Researcher: The target is a DNA-binding protein from Thermoprotei, or possibly one domain of it: MIPVGAVVLSELARSRGSLLDRELYENVRKVMEAFGVELSRSEFNKILMTLELRGYIRVEGVKRDARIVHLVRIPHHRPHTRQHG

The starting design is a minibinder: DEEDEEDEEYRRALIELLEKMERFAEDLRRLRRRLGLSRREVLRKVYEAADEFRDTGKEIKKAVGMSDEEFEEYLYLLLMLFYDDLEELLFGE

Here is the predicted structure of the unmutated complex.
């Protein structure tokens, strides 16, 4: 089963890191259809809550019933050697 | 304006990457149950699979315009969604 959150993160990355909630939902729903999955609005909202709780995204309210979803990079250990060439 | 080919290549690469990550995660779970792999052995298997994920995702990296560091972060974010235990191994509290 493909986690919907993986598609959410990918569509945000493709959109320069942020997208209106409605547009994100439409884009993610379209991709999930390729996997044969119908994505309800309710299920999408749950995925956003989970991703935000884990620190992967931040949801910003702009107006009543209008939100922007931002991709947040996960802090990683400061690499103290690895240069990949 | 026929940029549909670029969108199709991005979508195809994304689907392939996600299917590979799903299969890897399922195989890793089965292996851990049967053999009781240590934390280090699990991380080693993730590291070994990473080259395949990088190769499969190169078209995504190019289409989005990610730096090497951004691409590594992207791949790890995706993989953690397939394998919850991995998040604990990497960021354990």

How does it sit?

Modeller: All structures and binding effects here are computed, and none is measured. Binder helices 1 and 3 make most of the contacts. On helix 1, Y10 and L14 lie against target S10, I15 and L18 against F35, and E22 against M1 and I2. On helix 3, L77, L78 and L81 cover a patch including target A6, L9, Y56 and I74. Binder D7, E70 and E87 form salt bridges with target R14, R73 and R54, respectively.

Researcher: Does D84E make the binder less effective in the predictions?

Modeller: No, about equally effective. D84, on helix 3, only grazes target R54, and the longer glutamate finds no steady partner. Binder I15 picks up target A34, but the starting design remains the working design.

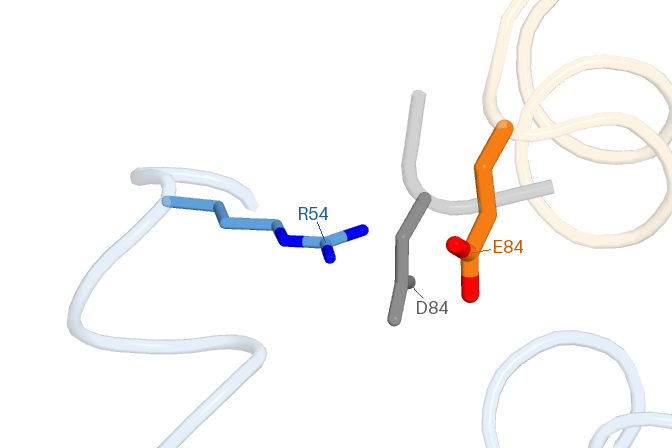
D84E beside target R54, with the old side chain gray, the new one orange and target residues blue. Each close-up shows one of several predicted models, with close polar atoms joined by dashes; some don't hold up in repeat predictions, and the text doesn't count them.

Researcher: Is E87L worth synthesizing for tighter binding?

Modeller: Likely yes: predicted binding is far better, and it becomes the working design. This helix 3 position gives up its salt bridge with target R54, and the leucine makes no lasting contact. The pose shifts, however. Binder L14 gains target V31, and L18 trades I2 for P3 and V7, while binder V64 loses A13 and L81 loses P3. The benefit may come from this reseating, perhaps helped by removing a charge from an acidic stretch.

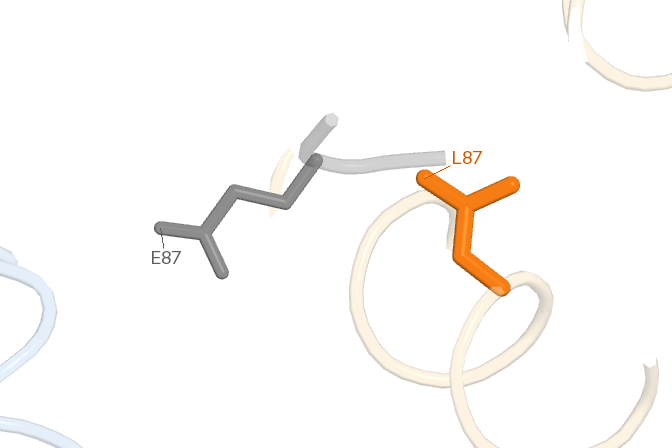
E87L, with the old binder laid onto the new pose and no target residue close enough to draw.

Researcher: Is E22K expected to keep, gain or lose binding?

Modeller: It is expected to lose a great deal, with no reliable pose. E22, on helix 1, only brushes target M1 and I2, so lost packing explains little. Lysine may be repelled by the positively charged amino terminus there.

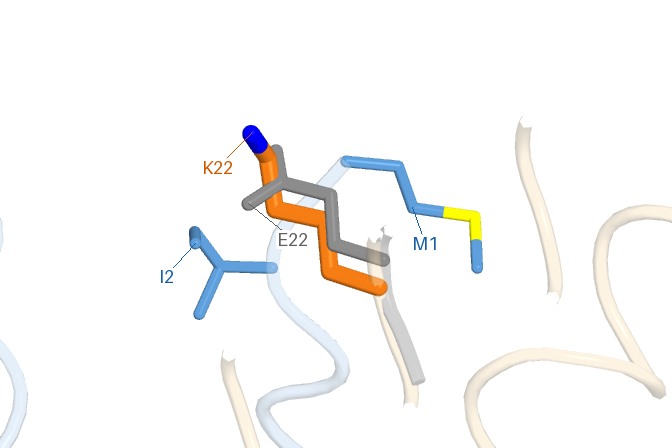
E22K near target M1 and I2, with the variant laid onto the earlier design's pose.

Researcher: Does Y76V retain less predicted affinity than the working design?

Modeller: No, about the same. Both side chains pack against target I74 from helix 3, and binder E73 gains a salt bridge with target R73. The aromatic ring seems dispensable, but the change is not kept.

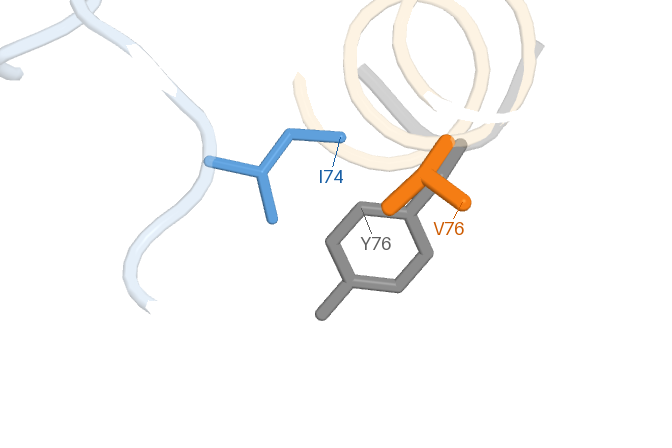
Y76V beside target I74.

Researcher: Could V64M boost binding?

Modeller: No, predicted binding falls sharply. V64, on helix 2, rests against target R14, and with methionine the complex has no dependable arrangement. A compact, branched side chain may fit where a longer, flexible one does not.

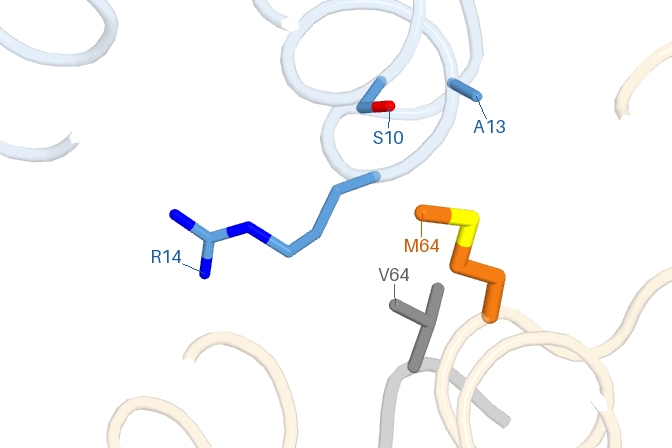
V64M with target S10, A13 and R14.

Researcher: My colleague thinks E72D binds more poorly. Is that so?

Modeller: No, predicted binding is comparable. E72, on helix 3, hardly reaches target R78, and the shorter aspartate has no stable contact. Binder M66 gains target A13, while L14, L18 and L89 lose target V31, V7 and M1, respectively. The working design stays.

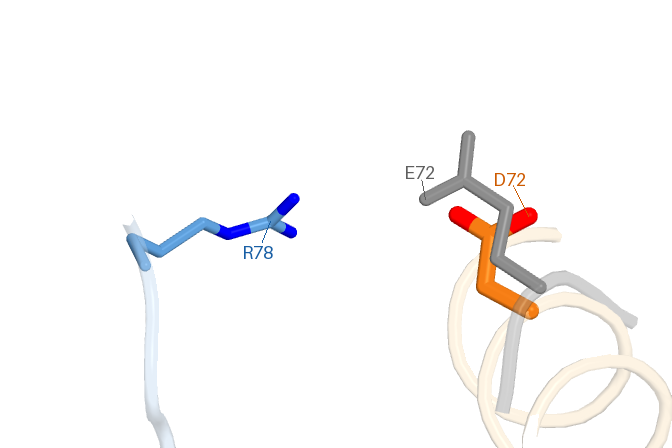
E72D near target R78.

Researcher: On the working design, which carries E87L, does D84E make the binder less effective?

Modeller: No, it is predicted to be about as effective. In this pose D84 hydrogen-bonds to target Y56. Glutamate keeps that bond, packs against Y56 and R54, and forms a salt bridge with R54. The extra contacts bring no clear benefit, so D84 stays.

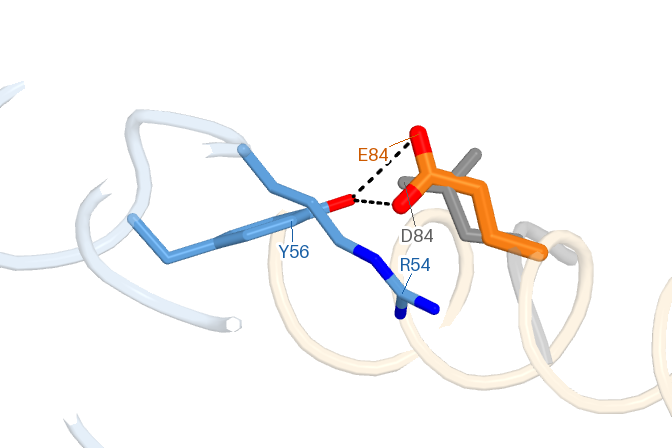
D84E with target R54 and Y56.

Researcher: Would M80L be worth making for a tighter binder?

Modeller: Probably not; predicted binding looks unchanged. M80, on helix 3, has a backbone hydrogen bond with target Y56, whereas leucine packs against that residue. Either hydrophobic side chain seems acceptable, and methionine stays.

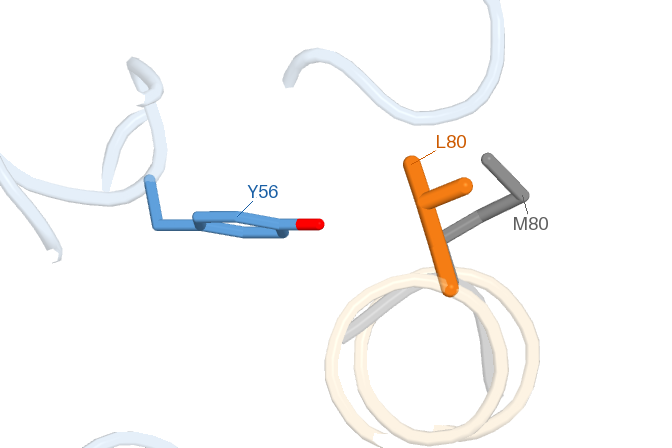
M80L beside target Y56.

Researcher: Should I expect L78D to keep, gain or lose binding?

Modeller: Expect a large loss, with no credible pose. L78, on helix 3, covers target A6. Aspartate probably pays to shed water there, and alanine's methyl group offers its charge nothing in return.

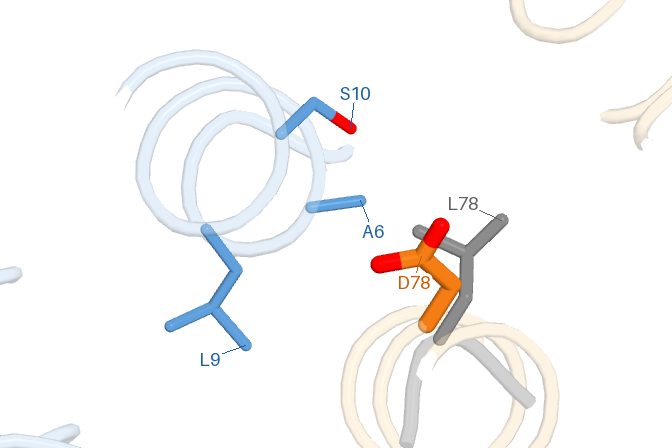
L78D with target A6, L9 and S10.

Researcher: Does L14S hold less affinity than the working design?

Modeller: Yes, far less in the prediction. L14, on helix 1, packs against target S10 and V31, which serine scarcely reaches. The pose shifts, and binder Y74 loses its hydrogen bond to target S10 and its packing on A13. Leucine's bulk may help seat its neighbours too.

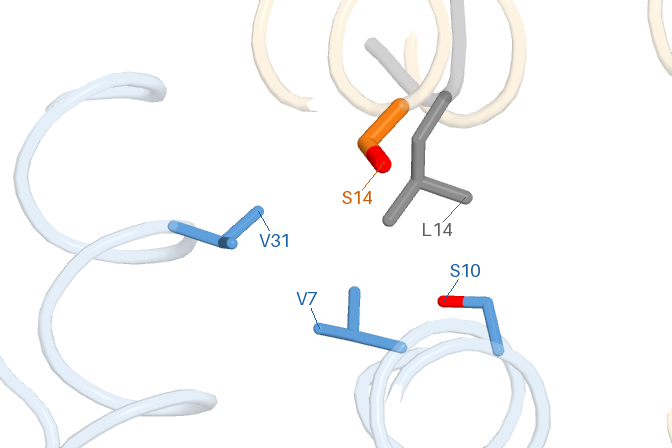
L14S with target V7, S10 and V31.

Researcher: Could D84M strengthen binding?

Modeller: No, it is predicted to weaken it greatly. Methionine lies against target R54 but loses the hydrogen bond to Y56. Binder L81 also loses its backbone hydrogen bond with Y56, and D85 its salt bridge with R54, although E73 gains one with target R73. Since glutamate is tolerated, a carboxylate at 84 may hold this polar network together.

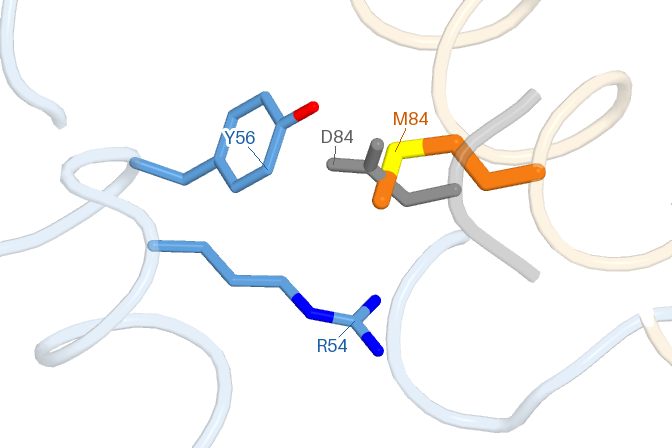
D84M with target R54 and Y56.

Researcher: Is my colleague right that E22N binds more poorly than the working design?

Modeller: No, the two are comparable in the prediction. Asparagine turns glutamate's light touch into a hydrogen bond with the backbone of target M1. Binder L14, L18 and L89 lose target V31, V7 and M1, respectively. Set beside E22K, this suggests that a negative charge is optional here and a positive one unwelcome. E22 stays.

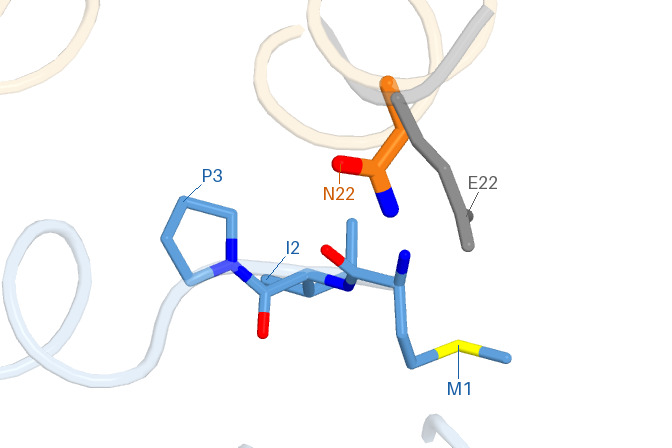
E22N with target M1, I2 and P3.

Researcher: Does Y10E render the binder less effective?

Modeller: Yes, much less by prediction, and no trustworthy pose emerges. Y10, on helix 1, spans target S10, E11 and R14 and hydrogen-bonds to E11. Glutamate could in principle pair with R14, but it removes the broad ring and probably sets a like charge beside E11.

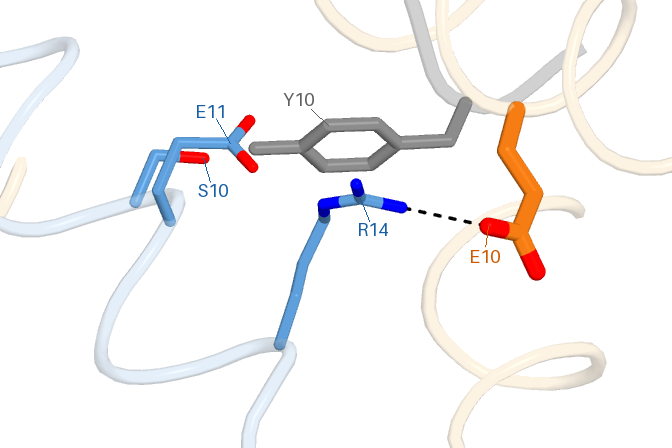
Y10E with target S10, E11 and R14.

Researcher: Is L81E worth synthesizing if I want tighter binding?

Modeller: No, it is predicted to bind far worse. L81, on helix 3, packs against target G5, L51 and Y56, with a backbone hydrogen bond to Y56. Glutamate forms a salt bridge with R54 but lies against P3, G5, A6 and L9. The pose shifts: binder L18 trades target P3 and V7 for I2, and Y76 loses I74, while Y10 gains a hydrogen bond to S10 and F82 gains I2. The salt bridge probably cannot repay placing a charge among those nonpolar residues.

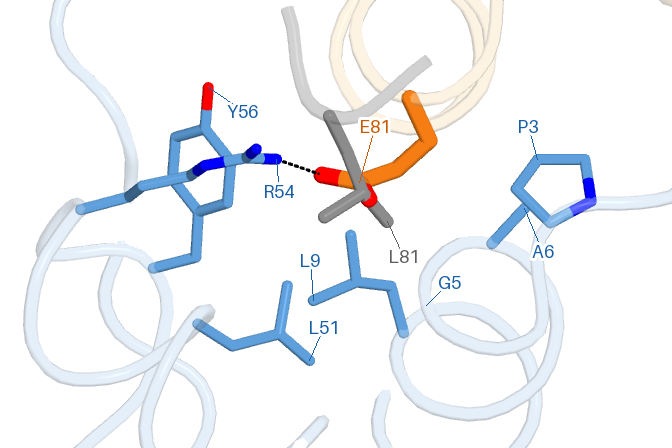
L81E with target P3, G5, A6, L9, L51, R54 and Y56.

Researcher: Is M66I likely to keep, gain or lose binding?

Modeller: It is predicted to lose heavily, leaving no convincing pose. M66, in the loop between helices 2 and 3, only skims target A13, so the contacts don't explain this. Isoleucine's branching close to the backbone might disturb the loop.

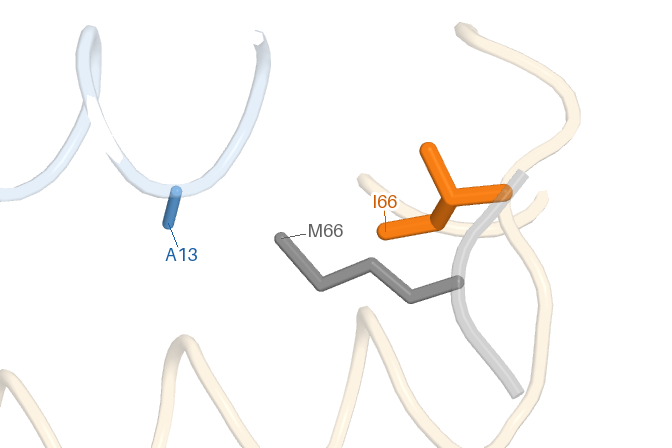
M66I near target A13.

Researcher: Does L14A retain less affinity than the working design?

Modeller: Yes, predicted affinity is far lower. Leucine's packing against target S10 and V31 dwindles to a faint touch on V31. Nonpolar alanine fares badly just as polar serine does, which points to lost size as the shared problem.

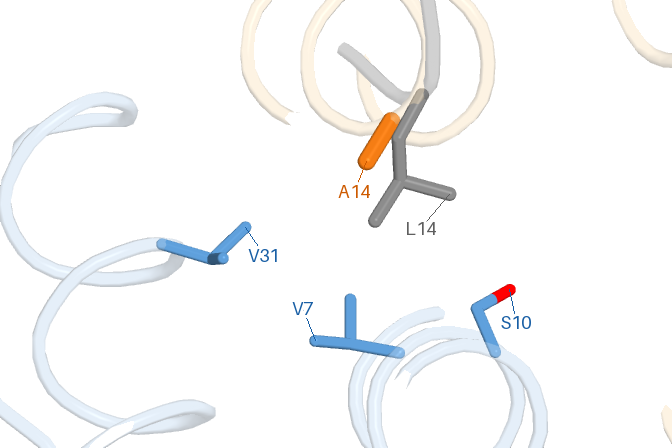
L14A with target V7, S10 and V31.

Researcher: Could L81N boost binding?

Modeller: Yes, predicted binding improves, and this becomes the working design. Asparagine gives up leucine's contacts with target G5 and L51 and the backbone hydrogen bond with Y56. It packs against L9 and Y56 and hydrogen-bonds to R54, which binder D84 now also lies against. This spot borders both nonpolar residues and an arginine, so a short, neutral amide may reach R54 without the cost of glutamate's charge.

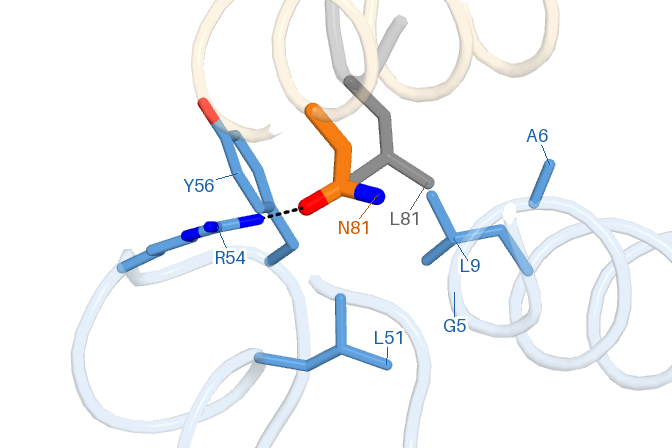
L81N with target G5, A6, L9, L51, R54 and Y56.

Researcher: My colleague suspects that adding L77F weakens binding. Does it?

Modeller: No, predicted binding is comparable. L77, on helix 3, packs against target Y56, L71 and I74. Phenylalanine keeps those and adds V72, while binder Y10 gains packing on target S10. There seems to be room for a ring but no reward, so leucine stays.

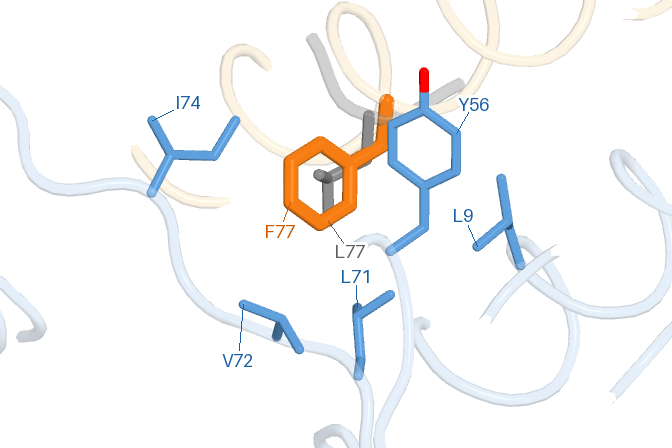
L77F with target L9, Y56, L71, V72 and I74.

Researcher: Which design is best overall?

Modeller: E87L+L81N, which has a confidently modelled interface and is predicted to bind far better than the start. Its sequence is: DEEDEEDEEYRRALIELLEKMERFAEDLRRLRRRLGLSRREVLRKVYEAADEFRDTGKEIKKAVGMSDEEFEEYLYLLLMNFYDDLLELLFGE

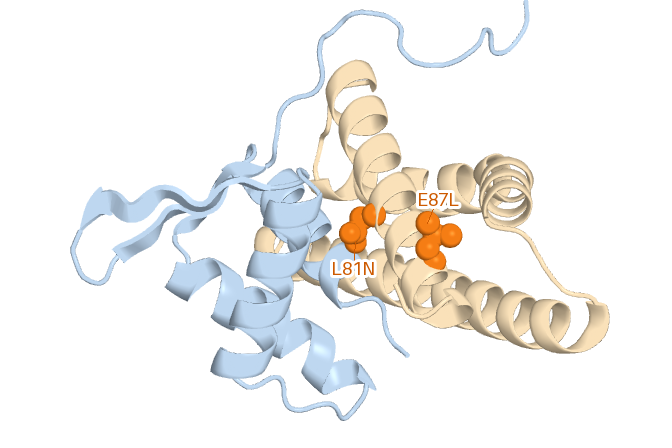
The final complex, with the target pale blue, the binder pale orange and the side chains that differ from the start as orange spheres.

Researcher: What does this target want from a binder?

Modeller: The predictions favor substantial hydrophobic side chains at binder 14, against target S10 and V31, and at 78, over target A6. They favor tyrosine at 10, across target E11 and R14. Binder I15 and L18 against target F35, and Y74 at S10, also carry the modelled interface, though no change tests them.

Around target R54 and Y56, they favor a neutral amide at binder 81 and an acidic residue at 84, with D85 and E88 pairing with R54. Leucine is preferred to glutamate at 87, apparently through its effect on the pose. Positions 76, 77 and 80 accept other hydrophobic side chains, 72 accepts aspartate and 22 accepts asparagine.

The predictions argue against shrinking binder L14, putting acids at 10, 78 or 81, lysine at 22 or methionine at 84. They also disfavor V64M and M66I, so even a swap between hydrophobic residues needs care near target A13 and R14.